Biochemist: Which surface does this minibinder cover on its target, an anti-sigma factor antagonist from Actinomycetes?

The target sequence is MGEPAPLAITVDERAAEVVVSVVGQLDFGTTPELLRVAAPVVDSGRAVVLDLGRLSFCDSSGLSALVRLHKAAVAATGTLTLAALRPQVGATITATALDRLFTIVDEVPGTDSR

The 90-residue binder starts as MRLEEIVKDFYNLNYRIGDKYKESGDTEEYEKEVYEEKKKRGLDPLLSLAFNIIAGAAFVRMMGIYSDEDYREIAEKVLEELRKAERENQ

Co-folded model of the target and the binder:
Amino acid sequence: MGEPAPLAITVDERAAEVVVSVVGQLDFGTTPELLRVAAPVVDSGRAVVLDLGRLSFCDSSGLSALVRLHKAAVAATGTLTLAALRPQVGATITATALDRLFTIVDEVPGTDSR
Amino acid sequence: MRLEEIVKDFYNLNYRIGDKYKESGDTEEYEKEVYEEKKKRGLDPLLSLAFNIIAGAAFVRMMGIYSDEDYREIAEKVLEELRKAERENQ
């Protein structure tokens, strides 16, 4: 395909959760950056929401990174939620049956503690 | 090459790589090997997607989350979807 957008990650700490927003594509070349940024947040044991609403592509390396983050969240006694999946990425998650593993929501939760 | 043989190649390859790194837990080397093996195959977009699904399921198997049966069932569904796509293009 044409020139992919760079992977951009932002971290928004909220009262009830930490929202990690991912923009671009997850593949072998970009997943190390996701892990570098998100793993420490997940390891903190907070409720973490991955906002995937602007994630346009996710290959097996991307799926593997998400599984690794899920395991890390469980180990830290935290949670990991995938939010706002675009149809193509959502279909891949369903095709791999990872929807049985992940907590998936349609939209990024608000600050529920308010 | 027939779709069955292609899917069997994807299935066996990713099973073998998973077993190779299962005890060490060296997920970086696992991902590198999967990436390199996929690149060698020069897959068109549809087969690339099929590979992605099978490799993803194999990783989850390597992590001990999926059984061999779970992995096999996902690969069989991929084959069925490829056969369906092939028929629709005739």
């Amino acid at each position: 395909m044409g020139e992919p957008a760079p992977l951009a990650i932002t971290v928004d700490e909220r009262a009830a959760e930490v929202v990690v927003s991912v923009v671009g594509q997850l593949d072998f070349g970009t997943t190390p950056e996701l892990l570098r940024v998100a793993a420490p947040v997940v390891d903190s044991g907070r409720a973490v929401v991955l906002d995937l609403g602007r994630l346009s592509f996710c290959d097996s390396s991307g799926l593997s990174a998400l599984v690794r983050l899920h395991k890390a969240a469980v180990a830290a006694t935290g949670t990991l939620t995938l939010a706002a999946l675009r149809p193509q990425v959502g279909a891949t998650i369903t095709a791999t049956a990872l929807d049985r593993l992940f907590t998936i929501v349609d939209e990024v939760p608000g600050t529920d503690s308010r | 090459m027939r779709l069955e043989e292609i899917v069997k190649d994807f299935y066996n390859l990713n099973y073998r790589i998973g077993d190779k790194y299962k005890e060490s837990g060296d997920t970086e080397e696992y991902e590198k090997e999967v990436y390199e093996e996929k690149k060698k195959r020069g897959l068109d977009p549809l087969l690339s997607l099929a590979f992605n699904i099978i490799a993803g399921a194999a990783f989850v198997r390597m992590m001990g989350i999926y059984s061999d049966e779970d992995y096999r069932e996902i690969a069989e569904k991929v084959l069925e979807e490829l056969r369906k796509a092939e028929r629709e293009n005739q």

Structural biologist: It covers mainly two helical stretches of the target, Ser60 to Lys71 and Ala91 to Thr96, along with Ala97, Leu98, Leu101 and the loop residues Phe28, Phe57 and Asp59. The structures are computed, so every effect on binding is a prediction too, with nothing measured.

Biochemist: Each trial alters the parent sequence, meaning the best binder so far. What does arginine 2 to serine do?

Structural biologist: The swap is predicted to be tolerated. Neither side chain makes a consistent target contact from this loop, and the parent sequence stays.

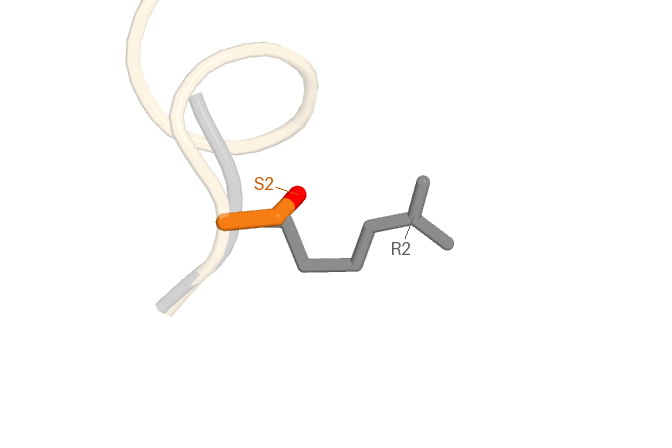
Arginine 2 to serine, with the old side chain gray and the new orange; target residues, otherwise blue, are too distant to appear. Here and below, any dashes link polar atoms that lie close in one sampled model; some don't hold up in repeat predictions, and the text doesn't count them.

Biochemist: And tyrosine 35 to arginine?

Structural biologist: The modelled interaction gets much weaker. Tyr35, in binder helix 2, rests against target Phe28, whereas the variant cannot be placed reliably. A flexible, charged chain probably substitutes poorly for a ring there.

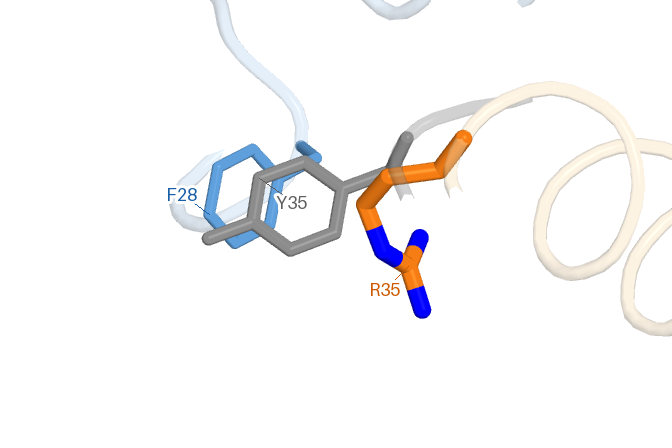
Tyrosine 35 to arginine, with target Phe28.

Biochemist: What about lysine 32 to valine, valine 60 to lysine and tyrosine 66 to asparagine together?

Structural biologist: That is predicted to be severely damaging. Binder Lys32 and Val60 originally meet target Phe28 and Leu98, respectively, while the binder's loop residue Tyr66 hydrogen-bonds to the target backbone at Thr96, Ala97 and Leu98. The variant's placement is uncertain. Putting charge beside a leucine may contribute, but no swap can be blamed individually.

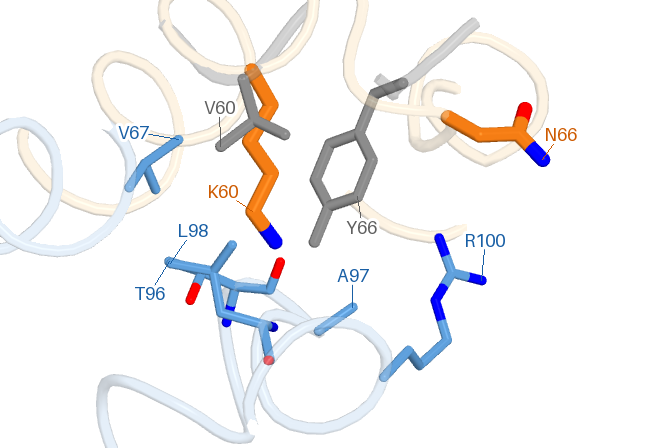
Tyrosine 66 to asparagine and valine 60 to lysine, overlaid on the earlier pose, with target Val67, Thr96, Ala97, Leu98 and Arg100.

Biochemist: How does lysine 32 to glutamate fare?

Structural biologist: It weakens the modelled interaction. Both side chains lean on target Phe28 from helix 2, so although the charge reverses, the contacts don't explain the loss.

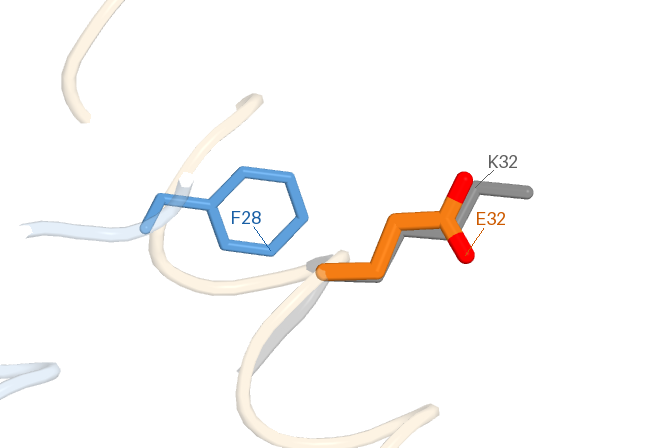
Lysine 32 to glutamate, with target Phe28.

Biochemist: In helix 3, what follows from phenylalanine 59 to asparagine?

Structural biologist: A far weaker modelled interaction. The ring spans target Ser64, Val67 and Arg68; asparagine reaches only Ser64, though it adds a hydrogen bond. Binder Met63 also shifts from target Lys71 to Val67, and binder Glu31 settles against target Ser61. Apparently these contacts cannot replace a broad nonpolar face.

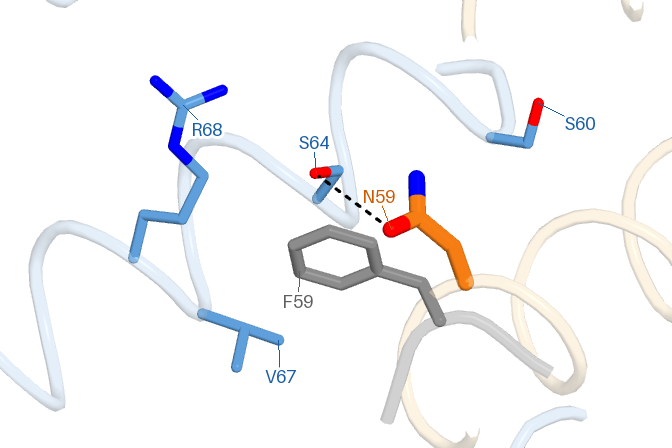
Phenylalanine 59 to asparagine, with target Ser60, Ser64, Val67 and Arg68.

Biochemist: What about tyrosine 30 to arginine?

Structural biologist: This is predicted to be advantageous. Tyrosine has no lasting target contact from helix 2, while arginine hydrogen-bonds to target Ser64. Its long reach and donor groups plausibly suit that hydroxyl. Arg30 joins the parent sequence.

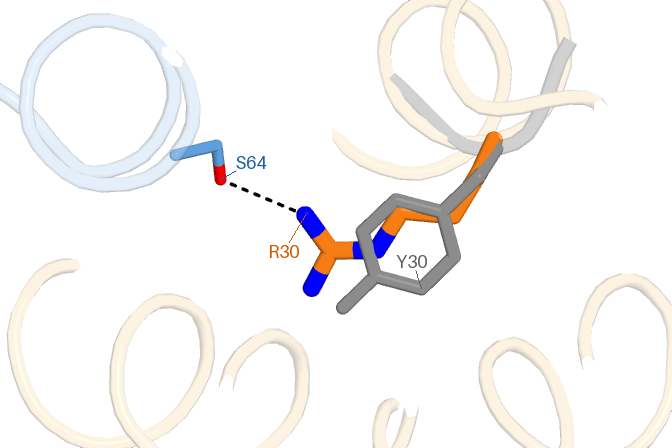
Tyrosine 30 to arginine, with target Ser64.

Biochemist: And phenylalanine 59 to arginine?

Structural biologist: The modelled interaction becomes much weaker, with no dependable arrangement of the complex. The ring covering target Ser64, Val67 and Arg68 is gone, and positive charge near Arg68 may compound that loss.

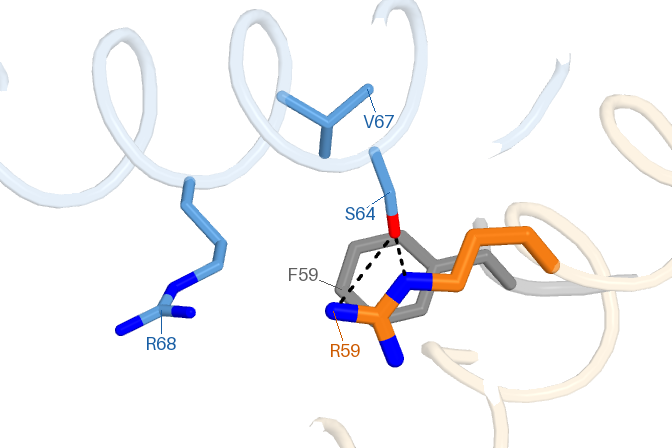
Phenylalanine 59 to arginine, with target Ser64, Val67 and Arg68.

Biochemist: What does leucine 49 to arginine do?

Structural biologist: It strengthens the modelled interaction. Leucine, in helix 3, only grazes target Thr92, but arginine hydrogen-bonds to it, likely giving the hydroxyl a partner that a hydrocarbon cannot. Arg49 is carried forward.

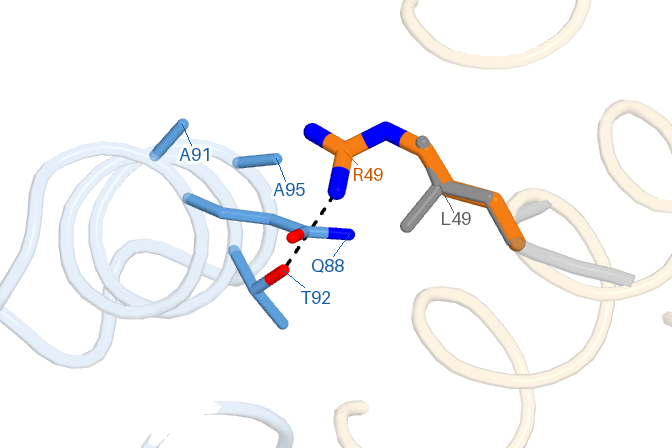
Leucine 49 to arginine, with target Gln88, Ala91, Thr92 and Ala95.

Biochemist: Suppose a trial combines threonine 27 to isoleucine, arginine 30 to phenylalanine and phenylalanine 59 to tyrosine?

Structural biologist: The combination is predicted to be very damaging. Beforehand, binder Thr27 and Arg30 hydrogen-bond to target Arg68 and Ser64, respectively, and binder Phe59 covers both. Afterwards, no trustworthy placement emerges. Removing two hydrogen-bonding side chains and adding a hydroxyl near target Val67 could each matter, but their effects aren't separated.

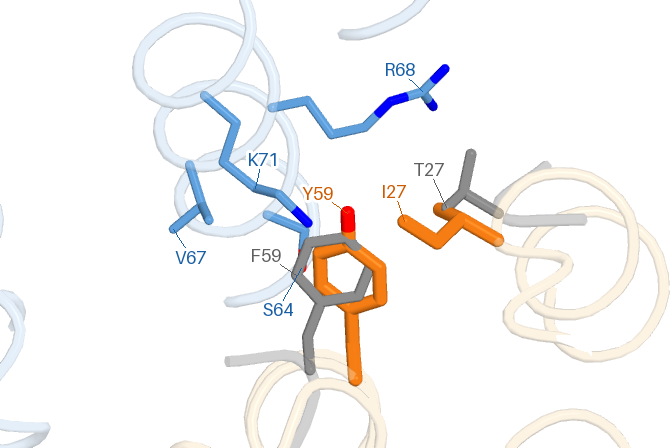
Phenylalanine 59 to tyrosine and threonine 27 to isoleucine, with target Ser64, Val67, Arg68 and Lys71.

Biochemist: How about tyrosine 35 to histidine?

Structural biologist: The modelled interaction is essentially unchanged. Histidine lies against target Phe28 as tyrosine does, suggesting that a smaller aromatic ring suffices. The parent sequence keeps Tyr35.

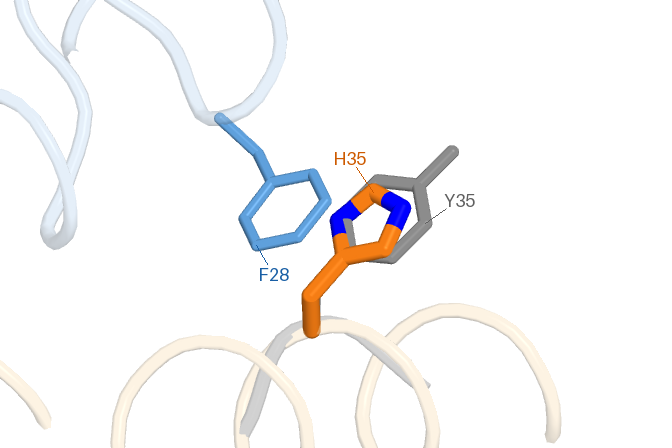
Tyrosine 35 to histidine, with target Phe28.

Biochemist: What happens with threonine 27 to isoleucine, phenylalanine 51 to tryptophan and methionine 63 to glutamine?

Structural biologist: The modelled interaction gets stronger, and all three enter the parent sequence. In binder helix 2, Ile27 still touches target Arg68 but gives up threonine's hydrogen bond. In helix 3, Trp51 brushes target Ser60, where phenylalanine has no persistent contact. Binder Gln63, like methionine, lies along target Lys71 and hydrogen-bonds to it, although methionine does so through its backbone. An amide may suit that lysine better, but the credit belongs to the group.

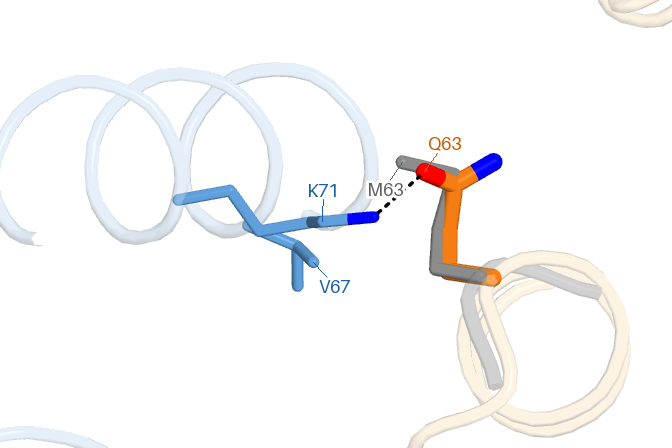
Methionine 63 to glutamine, with target Val67 and Lys71.

Biochemist: And glutamate 31 to lysine, lysine 38 to arginine and phenylalanine 59 to tyrosine?

Structural biologist: Together they are predicted to be highly damaging. Binder Glu31 normally touches target Phe28 and hydrogen-bonds to target Ser61 and Ser64, while binder Lys38 has no regular partner. The variant's contacts are unresolved. Lysine's side chain cannot accept those hydrogen bonds, and binder Tyr59 again appears in a poor combination, so either is a suspect.

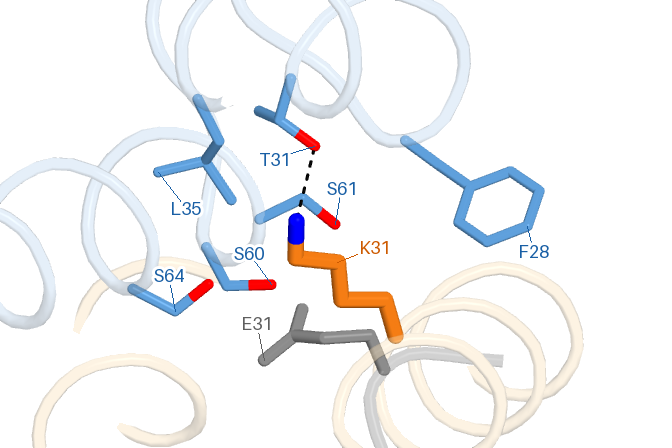
Glutamate 31 to lysine, with target residues including Phe28, Ser60, Ser61 and Ser64.

Biochemist: What comes of tyrosine 35 to glycine?

Structural biologist: The modelled interaction weakens sharply. Glycine loses the contact with target Phe28, consistent with a need for a ring, and may also loosen helix 2.

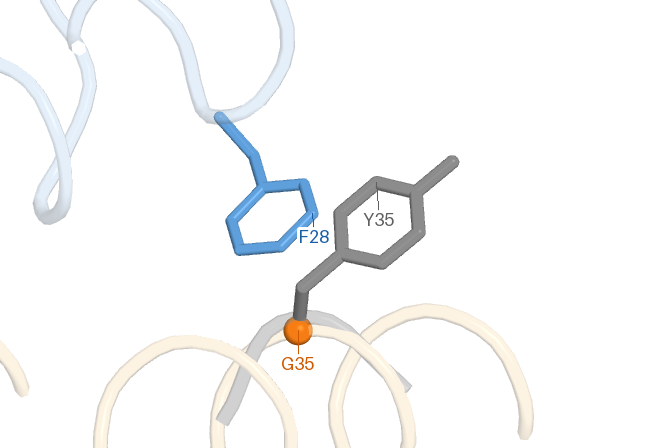
Tyrosine 35 to glycine, with target Phe28.

Biochemist: And isoleucine 53 to glycine?

Structural biologist: That swap is predicted to be severely damaging. Isoleucine, in helix 3, nestles against target Ala95 and Thr96; glycine scarcely reaches Thr96. Binder Arg49 loses its hydrogen bond to target Thr92, and target Leu98 loses its contacts with binder Val60 and Tyr66. Binder Asn52, Asp70 and Ile74 gain contacts with target Ser60, Arg100 and Ala97, respectively, without compensating. Isoleucine's bulk probably helps seat the helix.

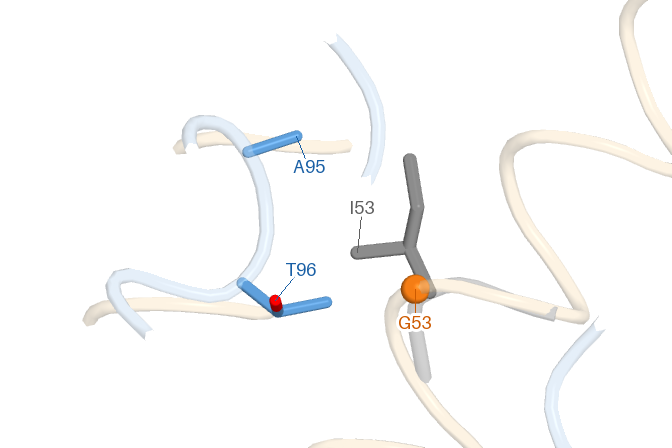
Isoleucine 53 to glycine, with target Ala95 and Thr96.

Biochemist: What does lysine 32 to glutamate do in the current parent sequence?

Structural biologist: Here it is predicted to be tolerated, though Lys32 stays. Both residues again touch target Phe28. The earlier penalty may depend on the surrounding sequence, but the contacts don't show how.

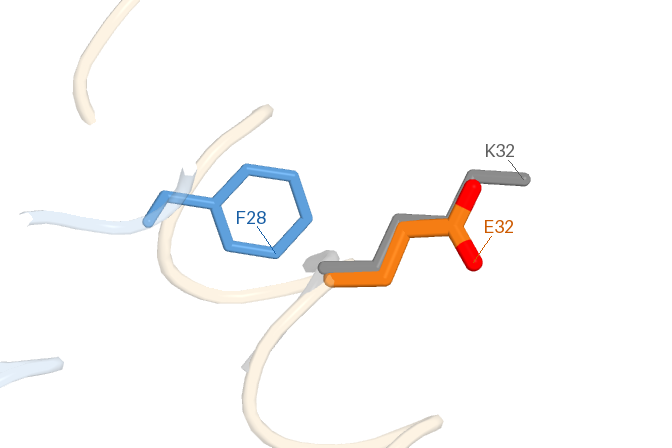
Lysine 32 to glutamate, with target Phe28.

Biochemist: And glutamate 31 to aspartate?

Structural biologist: The modelled interaction gets weaker. Aspartate still touches target Phe28 and hydrogen-bonds to Ser64, but no longer to Ser61, and binder Arg30 loses its own bond to target Ser64. Since the charge is preserved, shorter reach from helix 2 is the likely cause.

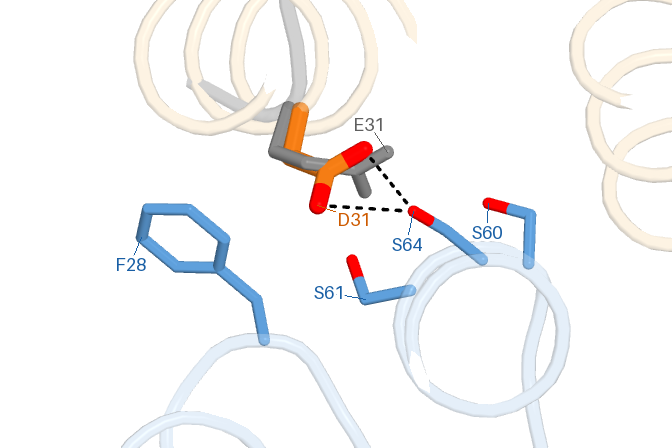
Glutamate 31 to aspartate, with target Phe28, Ser60, Ser61 and Ser64.

Biochemist: Which design is best overall?

Structural biologist: The one carrying Ile27, Arg30, Arg49, Trp51 and Gln63. Its modelled interaction is far stronger than the starting design's, and its confidently predicted interface also includes a salt bridge from binder Glu28 to target Arg68.

Its sequence is MRLEEIVKDFYNLNYRIGDKYKESGDIEEREKEVYEEKKKRGLDPLLSRAWNIIAGAAFVRMQGIYSDEDYREIAEKVLEELRKAERENQ

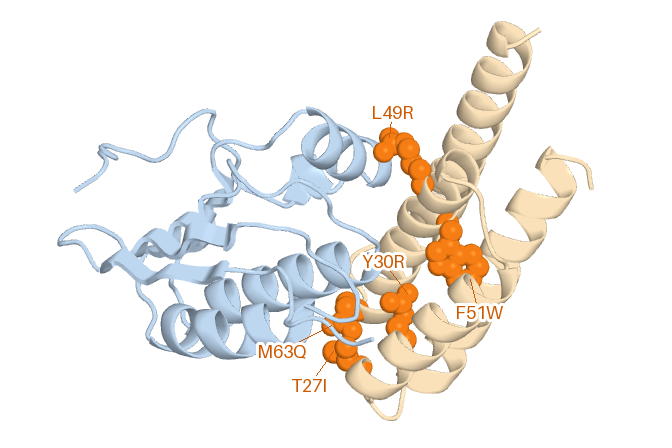
The whole final complex, with the target pale blue, the binder pale orange and side chains that differ from the start as orange spheres.

Biochemist: So what does this target want from a binder?

Structural biologist: The predictions favor phenylalanine at binder position 59 across target Ser64, Val67 and Arg68, nonpolar bulk at 53 against target Ala95 and Thr96, and a ring at 35, tyrosine or histidine, beside target Phe28. Around these, they favor long polar side chains that reach the target's hydroxyls: glutamate at 31 for Ser61 and Ser64, and arginines at 30 and 49 for Ser64 and Thr92. Binder Ile27, Trp51 and Gln63 are supported only as a set, and the case for keeping Val60 and Tyr66 also rests on a combined trial.

In the binder, the predictions argue against glycine at 35 or 53, arginine at 35 or 59, asparagine at 59 and a shorter acid at 31. Tyrosine at 59 and lysine at 31 deserve caution too, though neither appears alone.